The binder covers a face of the bacterial molybdopterin synthase sulfur carrier subunit where several strands present hydrophobic side chains, bordered by loops and the C-terminal tail. It is a nanobody (VHH), and it meets this surface with both its framework and its CDR loops.

Target sequence: MEIRVEFFGIPRQRAGQSAAAISLTAPATLATLLGELGQQFPGLEGECIERGALRPGYLASIDGDRFVSDPSEIIADGNSVLILSAEAGG

Starting nanobody: QVQLQESGGGLVQAGGSLRLSCAAAGRTDGIDVMGWFRQAPGKEREFVGTMILEDGTTYYADSVKGRFIISRDNAKNTVYLQMNSLKPEDTAVYYCAAIELDRTGRLLYAYWGQGTQVTVSS

The two are predicted to dock like this:
Amino acid sequence: MEIRVEFFGIPRQRAGQSAAAISLTAPATLATLLGELGQQFPGLEGECIERGALRPGYLASIDGDRFVSDPSEIIADGNSVLILSAEAGG
Amino acid sequence: QVQLQESGGGLVQAGGSLRLSCAAAGRTDGIDVMGWFRQAPGKEREFVGTMILEDGTTYYADSVKGRFIISRDNAKNTVYLQMNSLKPEDTAVYYCAAIELDRTGRLLYAYWGQGTQVTVSS
């Protein structure tokens, strides 16, 4: 399955790009996606992501229509996931 | 416990401007982030921009950066979206969102408005 991820704010700066397409083996969860993002974009690890979880001050939204925090939230093929700053940088 | 009401939508000619308002009512003292999303017919809802209310820091989608400005009126618990240089592809229902964080900075609650229609004619 393939997931489109968009980065905004500090996550965008740390990823070094505005978006990515992430391939995952179904079934996948938010934690699975975040773990893969930390591997592909090491700049996210430690600031935005820690071991498959968002660090405090960051948000995830699925398909732009809900915000999620549960690491077990199911991610479906074709979903878009936004990774956003919720606190000011610095 | 928070109700959001968008207003200011309507029909506008390409190149024109509109200002959307999002008024927050109810228990609003815990809101940390307010933002704008939009959804065109047949498309997923897409991010437009957010404001971190404590210090006014804003972030924007690339498609609107430089054209849209988020501002606030603290006295009215209202956040605005000033939309300039409007294009037909900006046609969508615009939704306001509000986010409460817990003390550690993690998502506690998310609230959505009902949306306001913006139509940009060519």

Residues are numbered sequentially along each chain, without an antibody numbering scheme. All structures and effects on binding here are computed, not measured, and reflect how a structure prediction model judges the interface.

At the start, the binder's framework residues F37, F47 and W112 cover the target's F8, F67, L82 and L84. CDR3 lies across the target's L59 and F67 and the loop at P56 and G57, while CDR2 meets the tail from S85 to A88. Each variant is built on the best design so far and compared with it.

## Variant 1: V33F+L101H

In the V33F+L101H variant, the predicted interaction with the target is greatly weakened. The binder's V33 in CDR1 and L101 in CDR3 both rest against the target's A86, and L101 also touches E87. The variant has no reliable pose, so its new contacts are unknown. Two rings, one of them polar, may fit poorly where aliphatic side chains meet a small alanine.

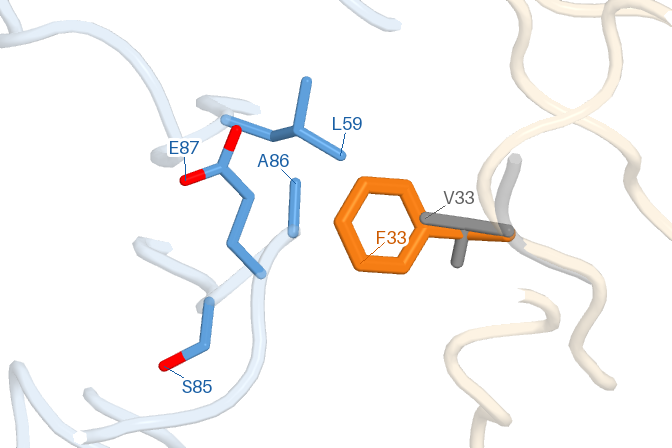
V33F laid onto the earlier pose near the target's L59, S85, A86 and E87, with the old side chain gray, the new one orange and target residues blue. Dashes in these pictures mark polar contacts in a single prediction; only those that persist from model to model count as bonds in the text.

## Variant 2: I52T+G105M

The computed effect of I52T+G105M is roughly neutral for binding. In CDR2, I52 lies along the target's A86, E87 and A88; threonine keeps the E87 contact and hydrogen-bonds to the backbone of A86. In CDR3, methionine retains the backbone hydrogen bond that G105 makes with the target's G57, and adds packing against P56 and E87. The binder's L101, however, loses A86. Gains and losses may cancel, and the starting design stays.

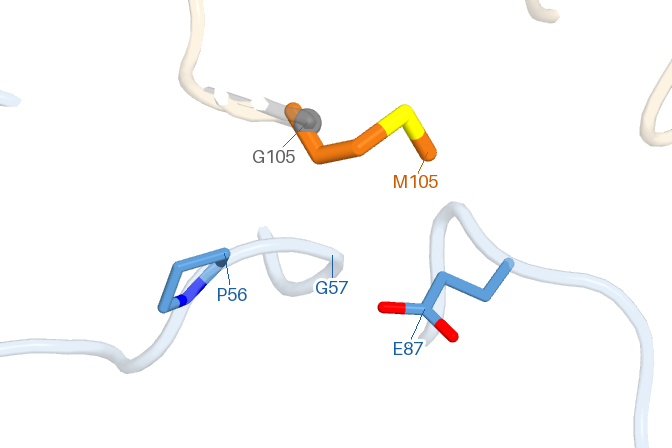
G105M beside the target's P56, G57 and E87.

## Variant 3: I52L+G105S

I52L+G105S probably binds far more loosely than the best design so far, according to the prediction. No dependable pose emerges. Leucine moves the branch of I52 farther from the backbone, which may spoil its fit along the target's tail. Serine adds a polar group beside the target's G57 loop, and either change could be responsible.

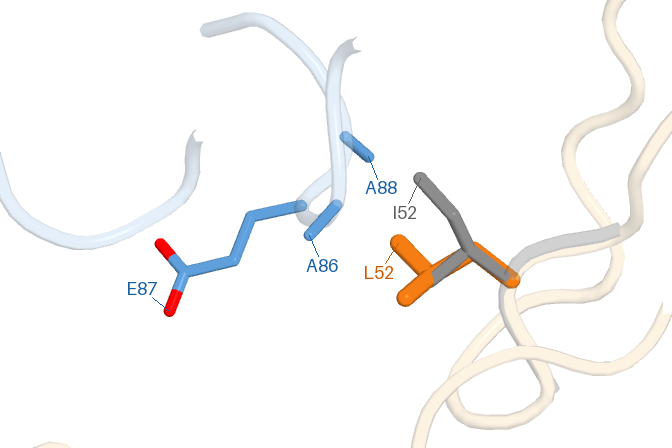
I52L placed on the earlier pose, with the target's A86, E87 and A88.

## Variant 4: L101M+G105D

With L101M+G105D, the modelled interaction is much weaker, and the binder's placement becomes uncertain. Both mutations lie in CDR3. Methionine replaces the leucine touching the target's A86 and E87 with a more flexible chain. Aspartate at 105 may bring negative charge close to E87, so repulsion is a plausible contributor.

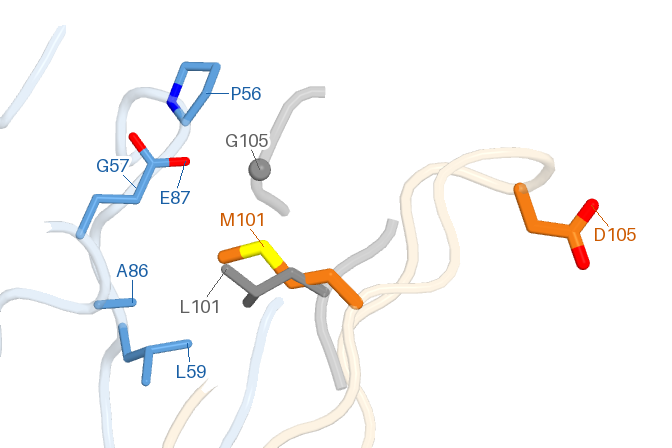
L101M+G105D overlaid on the earlier pose, among the target's P56, G57, L59, A86 and E87.

## Variant 5: I52W+G105L

The predicted effect of I52W+G105L is strongly unfavorable, with no trustworthy binding mode. Tryptophan is much larger than the isoleucine lying along the target's tail and may crowd it. Leucine adds bulk at the binder's hydrogen bond to the target's G57, although methionine was accommodated there in variant 2.

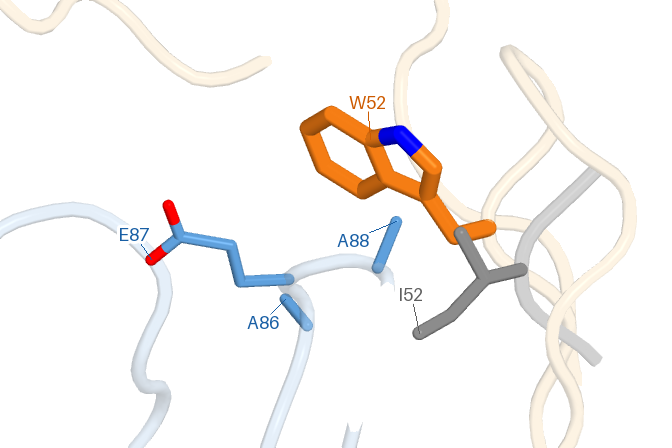
I52W next to the target's A86, E87 and A88.

## Variant 6: T57N+G105P

T57N+G105P is expected to be much looser than the best design so far, and its pose is unresolved. The binder's T57, in CDR2, only grazes the target's A88. Proline at 105 is the likelier problem: it restricts the backbone and has no amide hydrogen, so it could disturb the pairing with the target's G57.

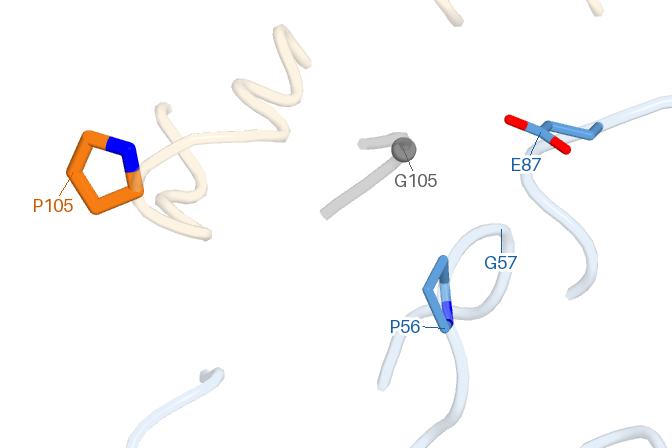
G105P superimposed on the earlier pose, by the target's P56, G57 and E87.

## Variant 7: D32S+D55A

In the D32S+D55A variant, the predicted interaction is greatly strengthened. Binder position 32, in CDR1, has no stable target contact before or after, and position 55, in CDR2, just brushes the target's A88 in both designs. Elsewhere, the binder's I52 gains packing against the target's S85, and its R106 gains a hydrogen bond to the backbone of the target's L54.

The mutated residues' own contacts do not explain the gain. Removing two negative charges may ease the approach to a tail carrying E87, or let the loops settle differently. Both mutations are carried forward in the new best design so far.

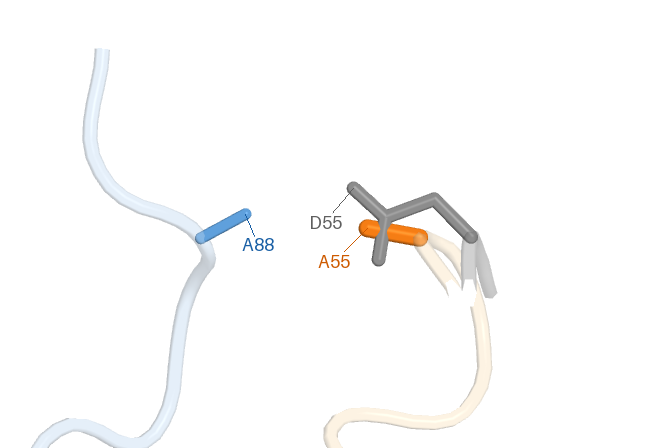
D55A near the target's A88.

## Variant 8: I52L+G105R

The modelled effect of I52L+G105R is highly unfavorable for binding. I52 now follows the target's S85, A86 and E87, and leucine may match that stretch less well. Arginine puts a long, charged side chain beside the target's G57 loop. It could in principle pair with E87, but there is no credible pose to support that.

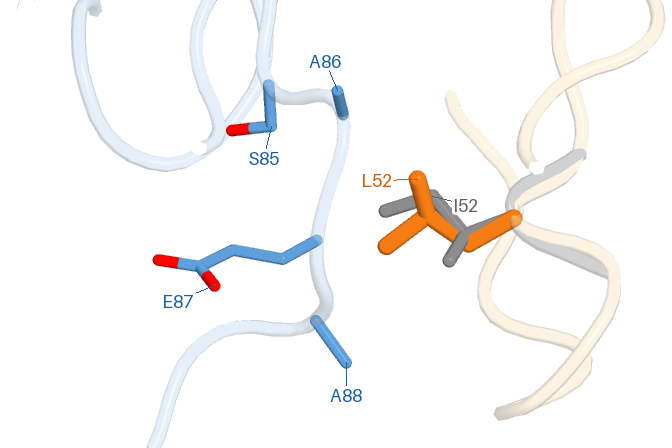
I52L set on the earlier pose, along the target's S85, A86, E87 and A88.

## Variant 9: I99V+G105R

I99V+G105R is predicted to hold the target far more loosely, again without a settled pose. In CDR3, I99 sits against the target's L59 and F67, and valine shortens it by one carbon. G105R is shared with the previous variant, which casts suspicion on the arginine without isolating it.

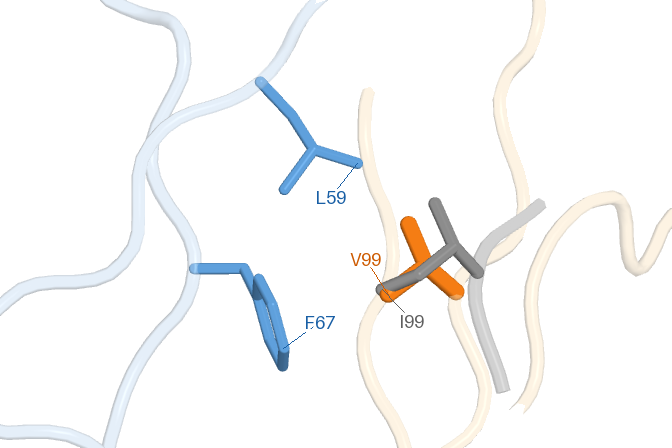
I99V against the target's L59 and F67.

## Variant 10: Y59R+G105S

With Y59R+G105S, the computed interaction is sharply weakened and no clear pose remains. The binder's Y59, in CDR2, lies against the target's G9 and S85. A flat ring suits a surface of such small residues, whereas arginine is flexible and may be repelled by the target's nearby R12. G105S could also contribute.

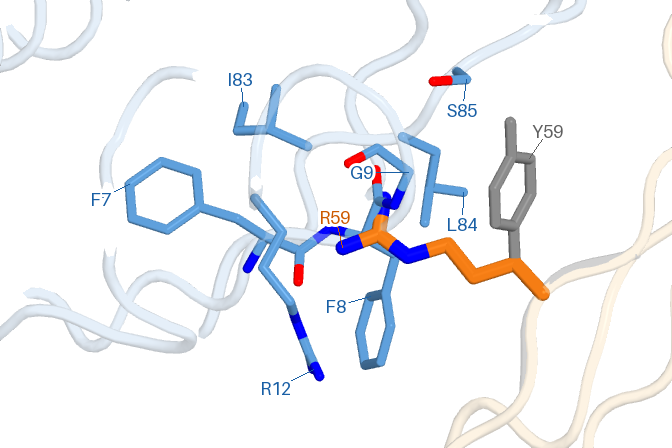
Y59R mapped onto the earlier pose, near the target's F8, G9, R12 and S85.

## Variant 11: I52V+G105T

For I52V+G105T, the expected effect on binding is very unfavorable, and the pose is uncertain. Valine keeps the branching of I52 but offers less surface to the target's S85 to E87. Threonine at 105 branches right beside the backbone, which may strain the conformation that pairs with the target's G57.

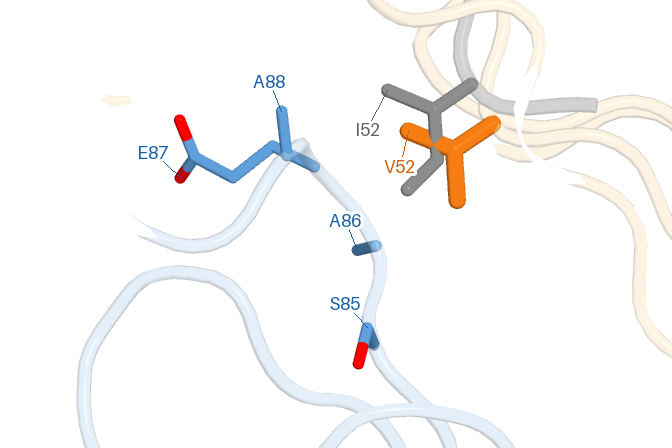
I52V alongside the target's S85, A86, E87 and A88.

## Variant 12: T57K+L107Y

T57K+L107Y is modelled as probably much looser than the best design so far, with no convincing placement. The binder's T57 is peripheral, hardly reaching the target's A88. By contrast, its L107 in CDR3 nestles among the target's L59, F67, V68 and S69. A longer, rigid tyrosine may not fit there, although the lysine cannot be excluded as a cause.

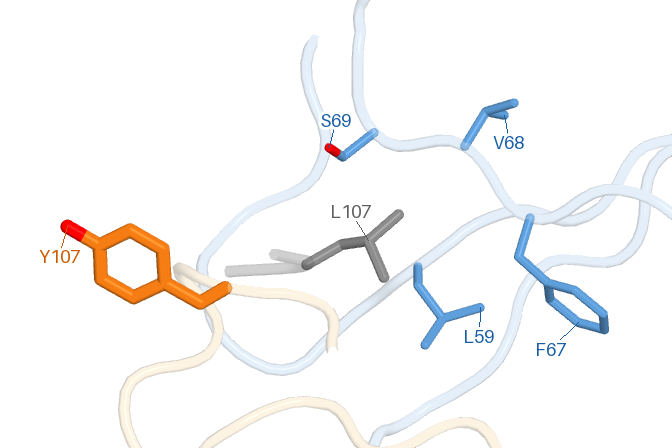
L107Y among the target's L59, F67, V68 and S69.

## Variant 13: S32D+A55S

In the S32D+A55S variant, the predicted interaction is far weaker and the pose is no longer reliable. The binder regains its aspartate at 32, a position without lasting target contact, and takes a hydroxyl at 55, beside the target's A88. This fits a preference for less negative charge, but charge is an incomplete explanation, since the starting design holds a pose with aspartate at both positions.

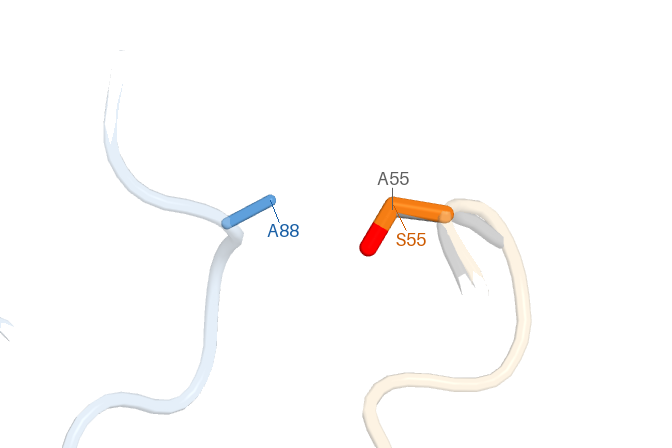
A55S laid over the earlier pose, near the target's A88.

## Variant 14: I99V+Y109S

The computed effect of I99V+Y109S is favorable for binding. Valine at 99 keeps the isoleucine's contacts with the target's L59 and F67. Position 109, also in CDR3, makes no consistent target contact as tyrosine or serine. The contacts therefore leave the gain unexplained, though smaller side chains may help CDR3 settle.

Both mutations are carried forward in the new best design so far. Because valine is accommodated here, G105R looks the likelier source of trouble in variant 9.

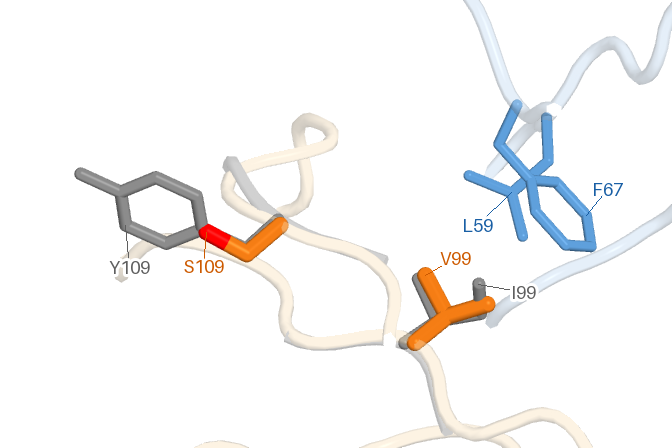
I99V+Y109S, shown with the target's L59 and F67.

## Variant 15: A55E+G105D

A55E+G105D probably binds much more loosely than the best design so far, as modelled. Glutamate at 55 packs against the target's A88, which alanine only skims, and the binder's I52 reaches A88 too. Aspartate at 105 keeps the backbone hydrogen bond to the target's G57 and adds contact with P56 and E87.

However, this puts its negative charge close to that of E87, and the binder's L101 loses its contact with that residue. Repulsion from the added acids plausibly outweighs the extra packing.

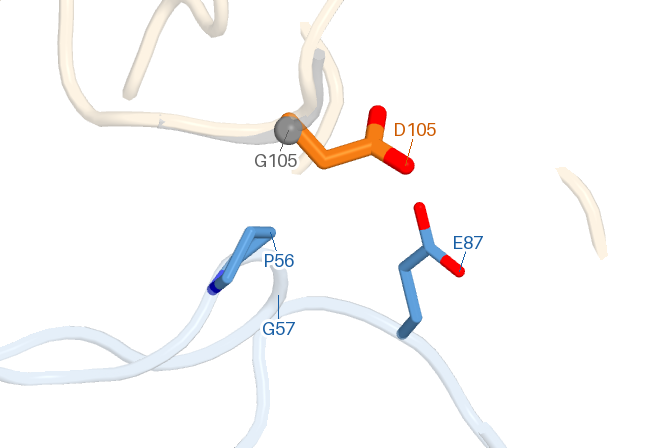
G105D beside the target's P56, G57 and E87.

## Variant 16: I52Q+L107E

With I52Q+L107E, the expected interaction is severely weakened, and no pose can be assigned with confidence. Glutamine replaces the binder's hydrophobic contact along the target's S85 to E87. Glutamate puts a charge where leucine meets the target's L59, F67 and V68. Burying a carboxylate against such nonpolar residues is usually costly and may account for much of the loss.

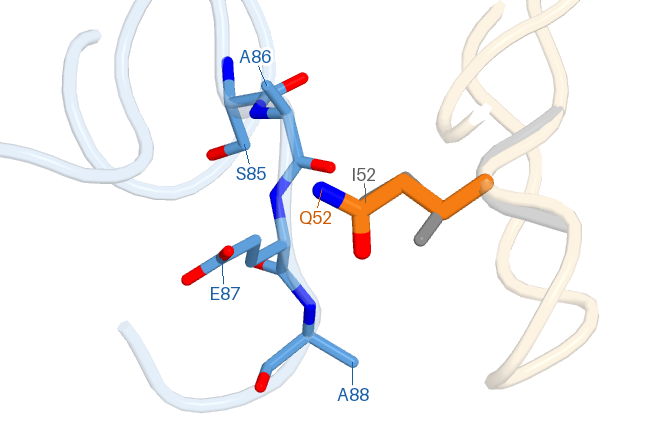
I52Q positioned on the earlier pose, by the target's S85, A86, E87 and A88.

## Variant 17: I52T+Y59T

The predicted effect of I52T+Y59T is strongly unfavorable. Threonine at 52 keeps the target's E87 but loses S85 and A86. Threonine at 59 touches the target's F8 in place of the tyrosine's G9 and S85, while the binder's F47 picks up the target's L84. Together, the shorter side chains appear to loosen CDR2's hold on the tail. I52T was tolerated in variant 2, which points toward Y59T, though the background differs.

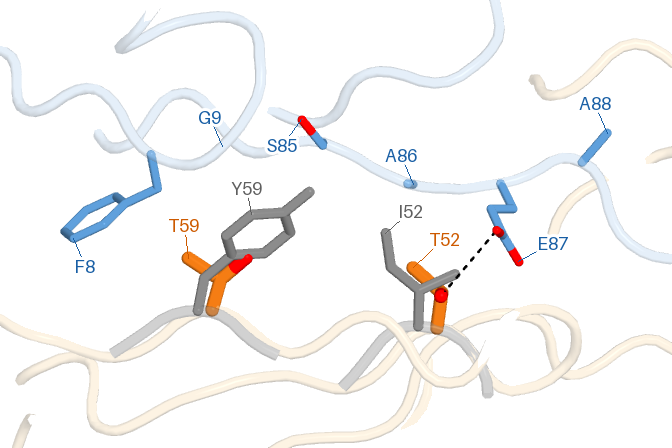
I52T+Y59T with the target's F8, G9 and S85 to A88.

## What the target asks of a binder

The best design overall is variant 14, which carries D32S+D55A+I99V+Y109S. Its interface is modelled with confidence, and it is predicted to bind far better than the starting nanobody.

Final sequence: QVQLQESGGGLVQAGGSLRLSCAAAGRTDGISVMGWFRQAPGKEREFVGTMILEAGTTYYADSVKGRFIISRDNAKNTVYLQMNSLKPEDTAVYYCAAVELDRTGRLLSAYWGQGTQVTVSS

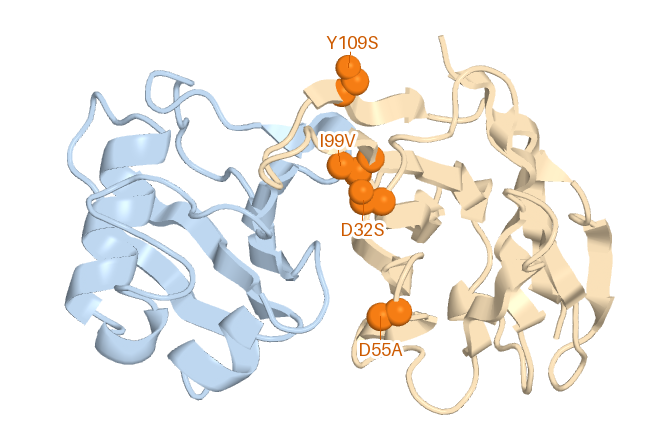
The whole final complex, with the target pale blue, the binder pale orange and side chains that differ from the start as orange spheres.

The predictions favor hydrophobic cover for the target's L59 and F67. The binder supplies it with a compact aliphatic residue at 99 and leucine at 107, joined over F67 by F37, A110 and W112. The binder's F47 covers the target's F8 and L82, and its D62 forms a salt bridge with the target's R12. Of these binder positions, only 99 and 107 were varied.

Along the target's tail, the favored binder residues are valine at 33, isoleucine at 52, tyrosine at 59 and leucine at 101. Glycine at 105 remains the safest choice for the backbone hydrogen bond to the target's G57, with methionine the only replacement seen in a variant that holds level. At the margins, the predictions favor small, uncharged residues at binder positions 32, 55 and 109.

They disfavor added negative charge near the target's E87, bulky or charged replacements for the binder's L107, and shrinking I52 and Y59 together. Because every variant changes two positions, these preferences are firmer for the pairs than for any single mutation.